# Side chains at the interface of a copper chaperone binder

The target is the bacterial copper chaperone PCu(A)C, and the binder is a designed miniprotein.

Target sequence: MRWYCAMLLSAGVTSLWAQGTVTLHGFWARPAGKAIPSAAYGVIHNRGTRADTLLEAASPQARRVELHETVRDTAGRMRMQKLERLVVPAGDSVVLRPGGLHLMLYELQQALRPGDTLQLRLRFAQAGWQQVQCPVGPPPRLRRQPPEMPHEHRH

Starting binder sequence: ELIAEQYAEKESGNIYKVYLRVKKENSPKGIEPSFTISKESSVDEVKKLYSKAVSKLKSKINSPALERYLADFQIFALEILDLLKEQ

Every verdict on binding here comes from a predicted interface score, and the structures are modelled too; nothing has been measured.

## Strand 2 and the outer face of helix 2

The first mutant carries two replacements in the starting binder: Y16F on strand 2 and L78I on helix 2. Predicted binding is unchanged, so the incumbent stays. Y16 hydrogen-bonds to target R72 and rests on target M78; F16 keeps only the M78 contact. I78 sits more firmly against target R30 than L78 does. Losing the hydroxyl probably costs little because the aromatic ring still covers M78.

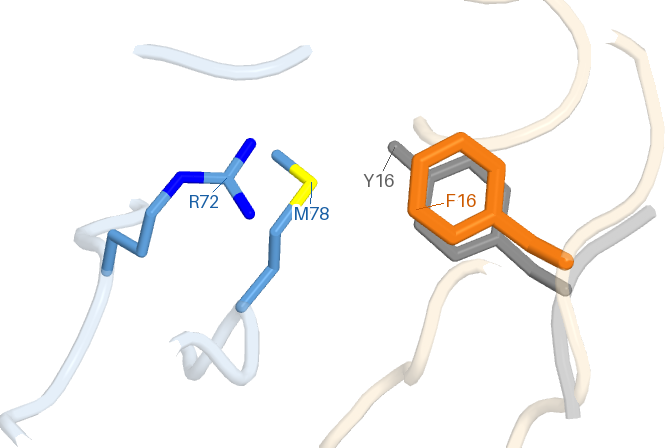
Close-up of Y16F, with the old side chain in gray, the new one in orange and target residues R72 and M78 in blue. Only one of the repeated predictions is pictured each time, with dashes for its possible hydrogen bonds; the text counts only contacts that most of the models share.

The next mutant pairs A71K with E86M, both on helix 2. It scores below the incumbent, which is kept. A71 is a small residue lying against target P37 and Y106, while E86 has no steady partner on the target. The model gives no reliable placement for either new side chain, so the contacts cannot explain the drop. One inference is that lysine is too large for the place alanine occupies.

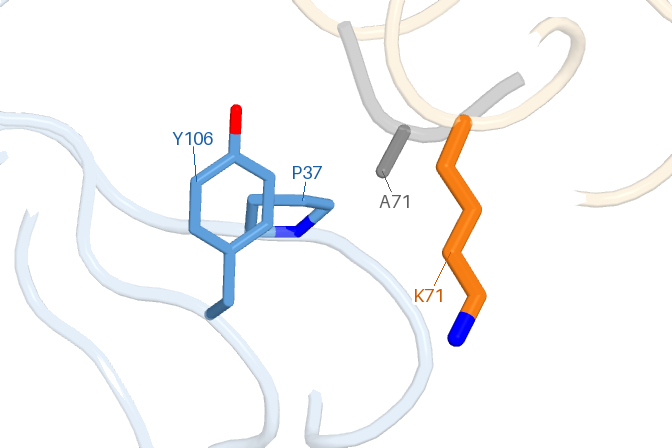
Close-up of A71K beside target residues P37 and Y106.

Further along the helix, E79K and I80L are made together. This mutant is computed to be unfavorable relative to the incumbent, which carries on. E79 hydrogen-bonds to target Y41, T70 and H102 and also touches P98; I80 lies on target M78. The new pose is too uncertain to read. Swapping a negative charge for a positive one at position 79 is the more drastic change and may be the cause, but the pair is never separated.

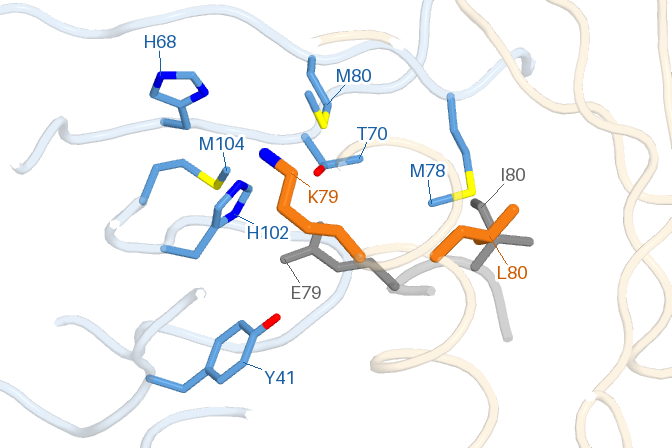
Close-up of E79K and I80L, with target residues Y41, H68, T70, M78, M80, H102 and M104.

F76Q and L78N put two polar amides on the same helix. The pair is predicted to diminish binding by a wide margin, and the incumbent remains. F76 covers target M78, R79 and M80, whereas L78 only grazes R30. Again the modelled pose is not dependable. The likely problem is a polar side chain where an aromatic ring had covered two methionines.

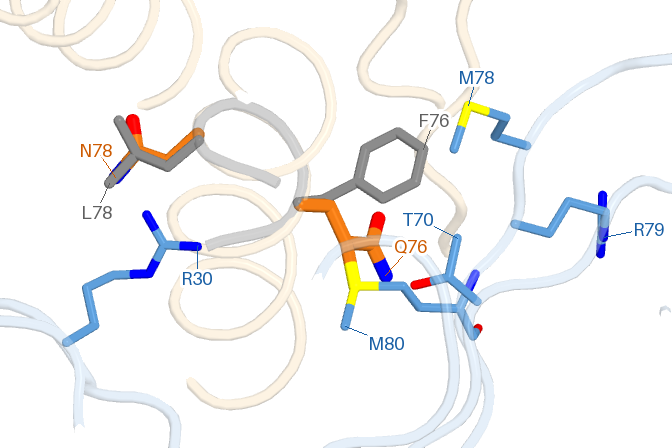
Close-up of F76Q and L78N, with target residues R30, T70, M78, R79 and M80.

## The edge of strand 1 and the helix facing it

Next come E9D on strand 1 and E86Y near the end of helix 2. Predicted binding is unchanged, and the incumbent stays in place. E9 rests against target R77; D9 does so too and adds a salt bridge. Y86 finds new contacts with target W28 and P139. Meanwhile A71 loses its contacts with P37 and Y106, and D72 its contact with M80. The gains and losses may simply offset each other.

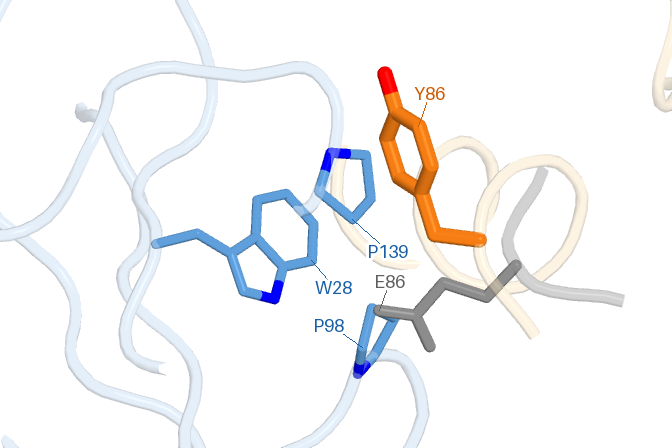
Close-up of E86Y, the old binder laid onto the new pose, with target residues W28, P98 and P139.

E9P is then tried along with L78I. This mutant scores below the incumbent, which is retained. P9 still touches target R77, and I78 grazes R30 much as leucine did, so the direct contacts explain little. Because L78I was neutral beside Y16F, suspicion falls on the proline, which has no backbone N–H to offer and often disrupts a strand.

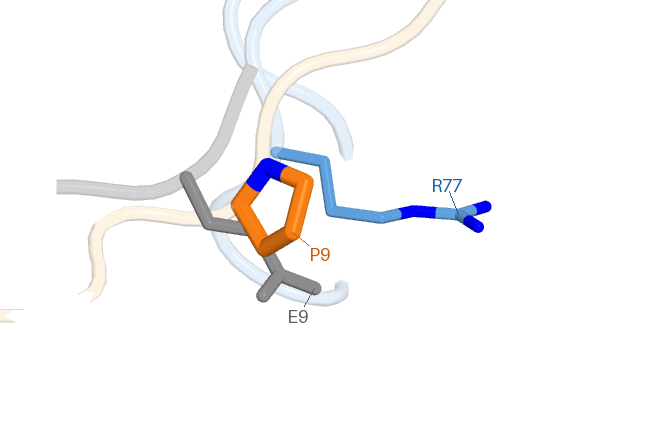
Close-up of E9P beside target residue R77.

Another mutant joins E9D to A71I. Predicted binding is reduced, and the incumbent holds. D9 again forms its salt bridge with target R77, and I71 touches the same P37 and Y106 as alanine. The contact pattern therefore looks sound and does not account for the loss. As E9D was neutral beside E86Y, the bulk of I71 is the likelier cause, though this is not isolated.

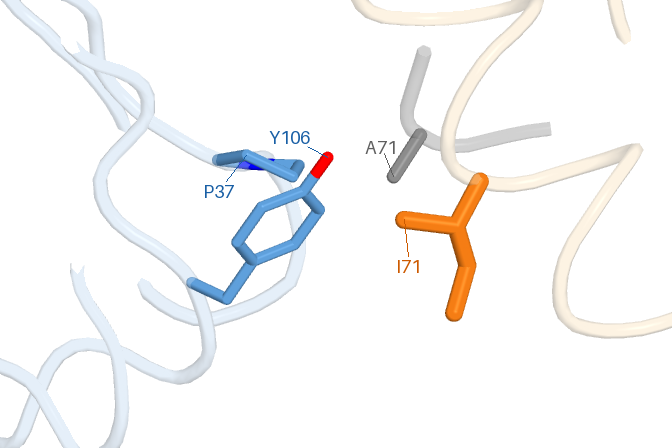
Close-up of A71I beside target residues P37 and Y106.

## The middle of helix 2

D72F and F76W place two large aromatic side chains one helical turn apart. The result is computed to be strongly unfavorable, and the incumbent is unchanged. D72 hydrogen-bonds to target Y106 and touches M80, close to where F76 covers M78, R79 and M80. No trustworthy pose emerges for the new pair. Crowding is a reasonable guess, since both side chains are larger than those they replace.

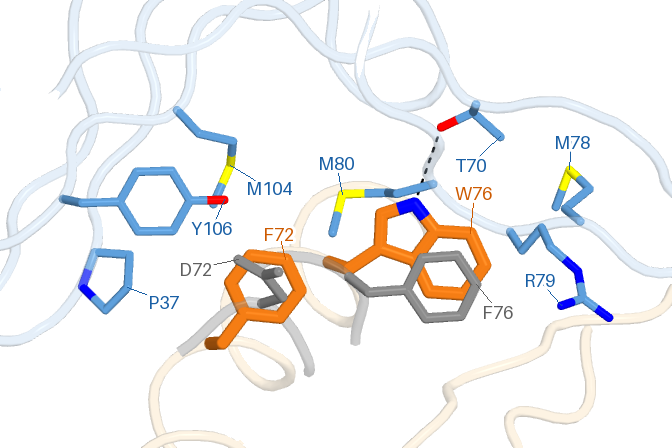
Close-up of D72F and F76W, with target residues P37, T70, M78, R79, M80, M104 and Y106.

D72A comes next, with E86P. Predicted binding is unchanged, so the incumbent goes forward. A72 gives up the hydrogen bond to target Y106 and merely brushes M80, M104 and Y106, while position 86 has no steady contact before or after. The bond from D72 therefore seems to contribute little to the computed result, at least in this pairing.

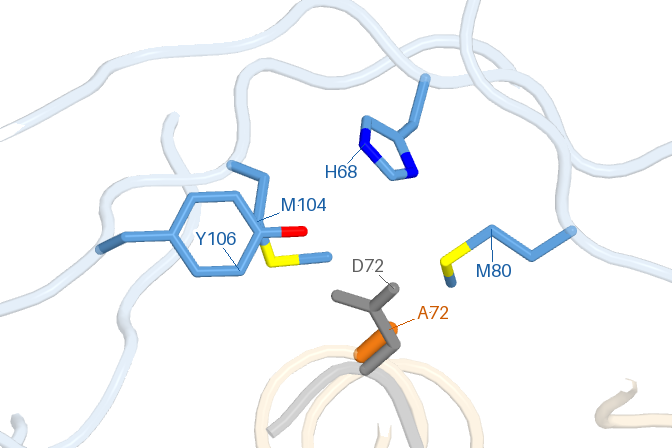
Close-up of D72A, with target residues H68, M80, M104 and Y106.

## Strand 1 against helix 2

A8L on strand 1 is combined with L78E on helix 2. The mutant scores below the incumbent, which is kept. The backbone of A8 hydrogen-bonds to the backbone of target M78; with leucine that bond is gone, and the binder shifts on the target. E78 gains a salt bridge with R30, but this does not rescue the score. The larger side chain at position 8 may be what disturbs the strand.

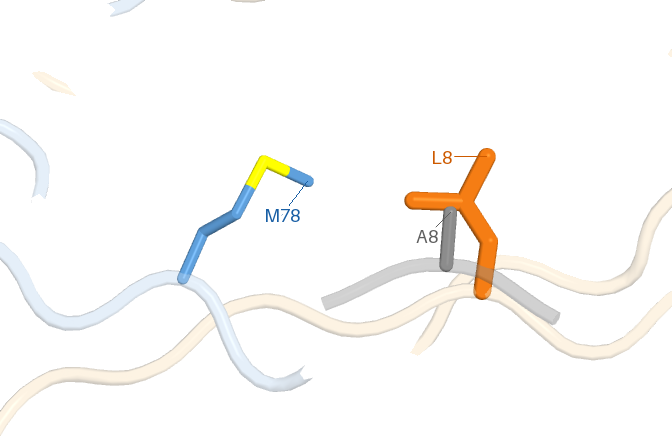
Close-up of A8L, the old binder laid onto the new pose, with target residue M78.

I75V and F76M both alter the apolar face of helix 2. Predicted binding is unchanged, and the incumbent stands. V75 keeps target P37 and M104 and trades S38 for M80; M76 holds all three of F76's contacts. Strand 1 loses several contacts, including the backbone bond from A8 to M78, without a visible penalty. Methionine probably substitutes well here because it is long and apolar.

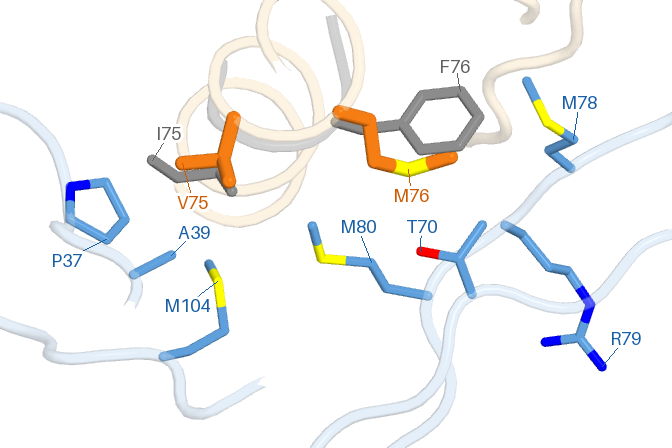
Close-up of I75V and F76M, with target residues P37, A39, T70, M78, R79, M80 and M104.

Y7I on strand 1 is paired with A71G on helix 2. Together they are predicted to boost binding by a large margin, and this mutant becomes the incumbent. I7 touches the same target R77 and R79 as tyrosine did. G71 barely reaches P37 and no longer meets Y106. These contacts do not explain so large a gain. Less bulk at position 71 may help, in keeping with the poorer results for lysine and isoleucine there, but the two replacements are not separated.

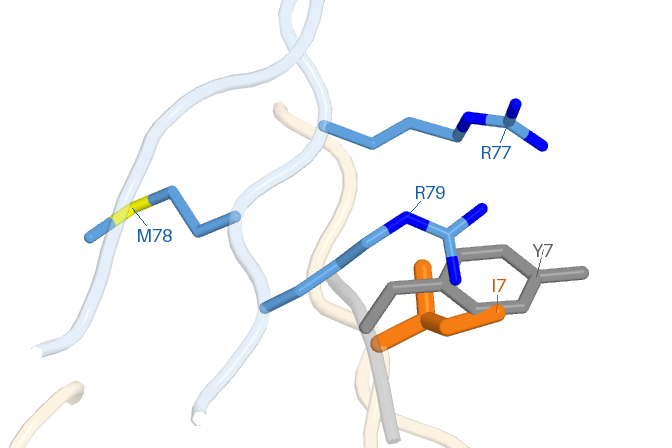
Close-up of Y7I, with target residues R77, M78 and R79.

From this new incumbent, I7E and A8L change neighboring strand positions. The mutant is computed to be far less favorable, and the incumbent stays. E7 keeps target R77 but loses R79, and an opposite charge beside these arginines brings no benefit. L8 lies on M78 without the backbone hydrogen bond. Bulk at position 8 is again a plausible cause, though either replacement could be responsible.

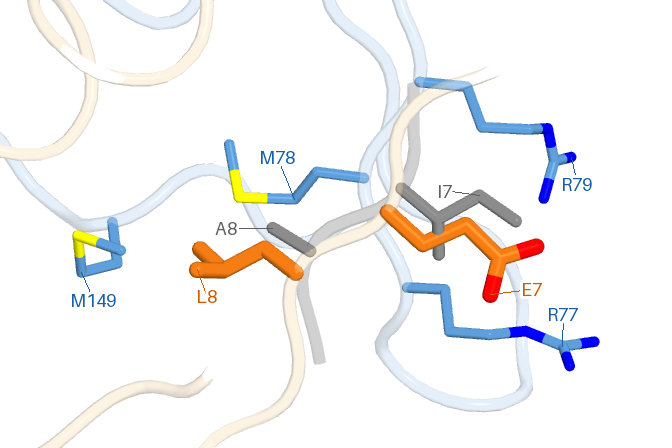
Close-up of I7E and A8L, with target residues R77, M78, R79 and M149.

I7A is then made with F76N. Predicted binding is sharply reduced, and the incumbent is retained. I7 covers target R77 and R79, and F76 covers M78, R79 and M80; the modelled replacements have no pose worth interpreting. Asparagine, like glutamine before it, puts a polar group where an apolar one had been, which probably hurts. The share due to I7A is unknown.

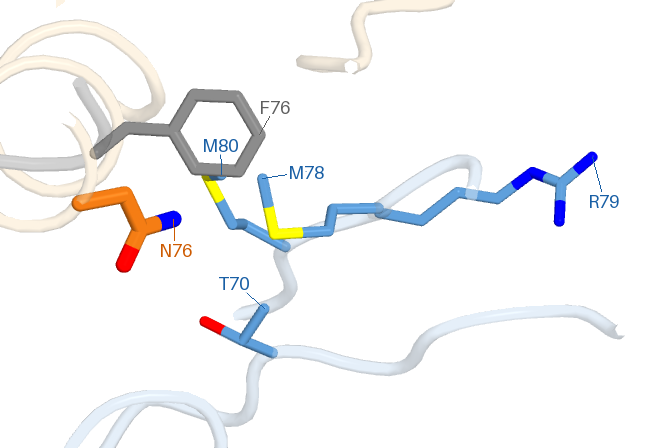
Close-up of F76N, with target residues T70, M78, R79 and M80.

A8M and F76L follow as a pair. This one scores below the incumbent, which remains. M8 rests on target M78, but the backbone bond to M78 moves to Q6. L76 touches T70 and M80 and gives up M78 and R79. Leucine is apolar but smaller than phenylalanine, so it may simply cover less of the target.

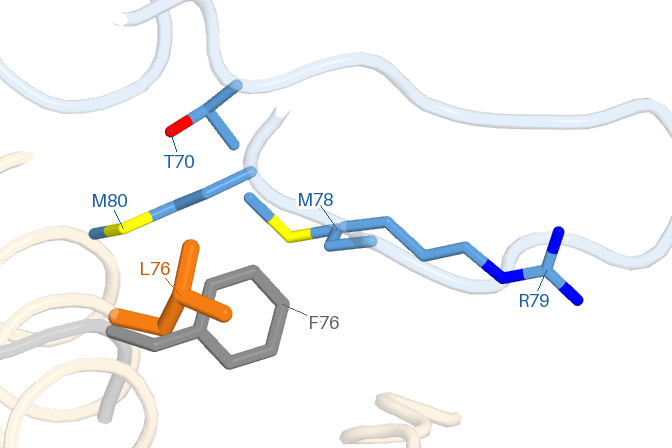
Close-up of F76L in the mutant with A8M, showing target residues T70, M78, R79 and M80.

F76L returns, this time with L83A. Predicted binding is reduced, and the incumbent holds its place. L76 now reaches only target M80, and A83 loses the M78 contact of leucine, grazing P98, P147 and M149 instead. Both replacements trim apolar side chains, so lost coverage of M78 is a fair inference.

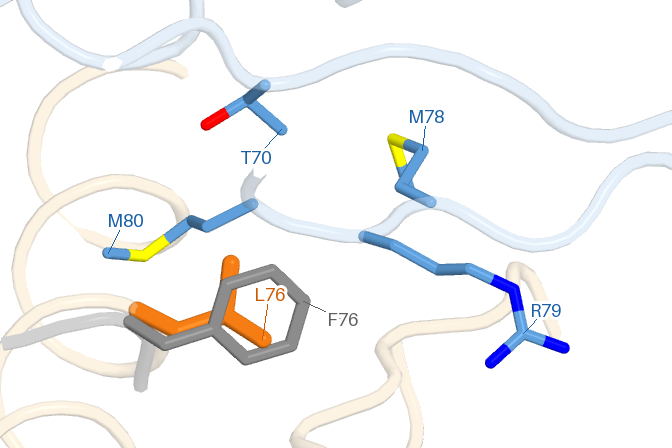
Close-up of F76L in the mutant with L83A, showing target residues T70, M78, R79 and M80.

## Along the length of helix 2

R68K and Q74Y lie on helix 2. The mutant scores above the incumbent and takes its place. R68 sits close to target R64, a like charge; K68 instead hydrogen-bonds to Y106 and rests against it. Y74 settles on target I36, which glutamine only grazed. The added contacts with Y106 and I36 probably help, but their shares cannot be told apart.

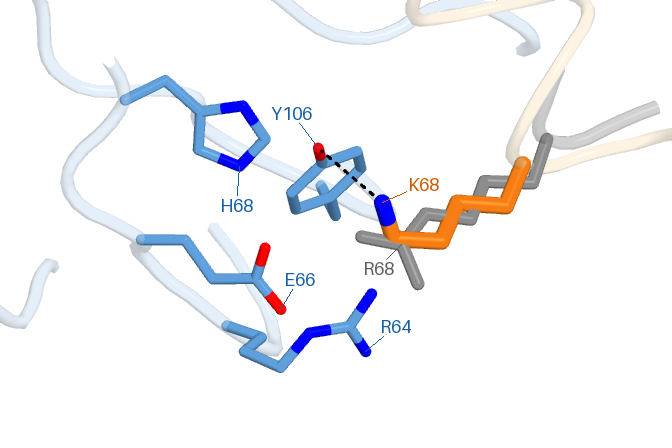
Close-up of R68K, with target residues R64, E66, H68 and Y106.

A8W on strand 1 is joined with D82Y on helix 2. It is predicted to diminish binding greatly, so the incumbent is kept. W8 still covers target M78, but the backbone hydrogen bond disappears. D82 forms a salt bridge with R30; Y82 gives that up and touches P98 and P139. Losing the charge pair is a likely contributor, alongside the much larger side chain at position 8.

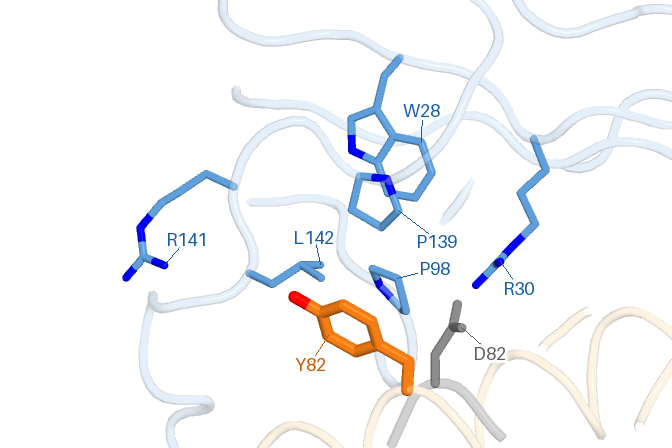
Close-up of D82Y, with target residues W28, R30, P98, P139, R141 and L142.

## The best design

The testing ends with the incumbent that carries Y7I, R68K, A71G and Q74Y. It is computed to be far more favorable than the starting binder, with a confidently modelled interface.

Final binder sequence: ELIAEQIAEKESGNIYKVYLRVKKENSPKGIEPSFTISKESSVDEVKKLYSKAVSKLKSKINSPALEKYLGDFYIFALEILDLLKEQ

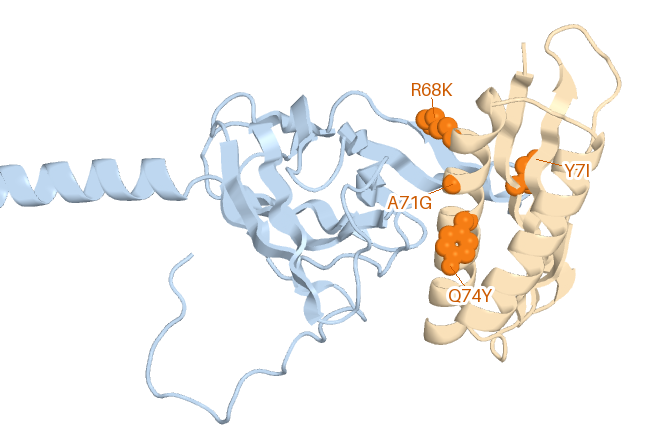
The whole final complex, target in pale blue and binder in pale orange, with the side chains that differ from the start as orange spheres.

## What PCu(A)C wants from a binder

The predictions favor an apolar helix face over target M78, R79 and M80. Position 76 is the clearest case: phenylalanine serves well and methionine matches it, leucine accompanies weaker results, and the polar amides accompany large losses. Tryptophan also fares badly, though only beside D72F. I75, I80 and L83 extend this apolar surface, and valine is tolerated at 75.

On strand 1, the predictions favor isoleucine at 7 and a small alanine at 8. Leucine, methionine and tryptophan at 8 all appear in losing mutants, though never alone. Position 9 accepts glutamate or aspartate near target R77, while proline looks risky.

Position 71 seems to want very little side chain: glycine is in the best design, and lysine and isoleucine appear in weaker ones. At the helix's polar sites, the predictions favor keeping E79, which reaches Y41, T70 and H102, and D82, which pairs with R30. Lysine at 68 and tyrosine at 74 look useful together, meeting Y106 and I36.

What to avoid, then, is polarity at 76, bulk at 8 and 71, and loss of the negative charges at 79 and 82. An extra salt bridge is no guarantee: those gained by D9 and E78 bring no predicted improvement. Most replacements were tested in pairs, so these preferences are best treated as starting points for single-replacement tests.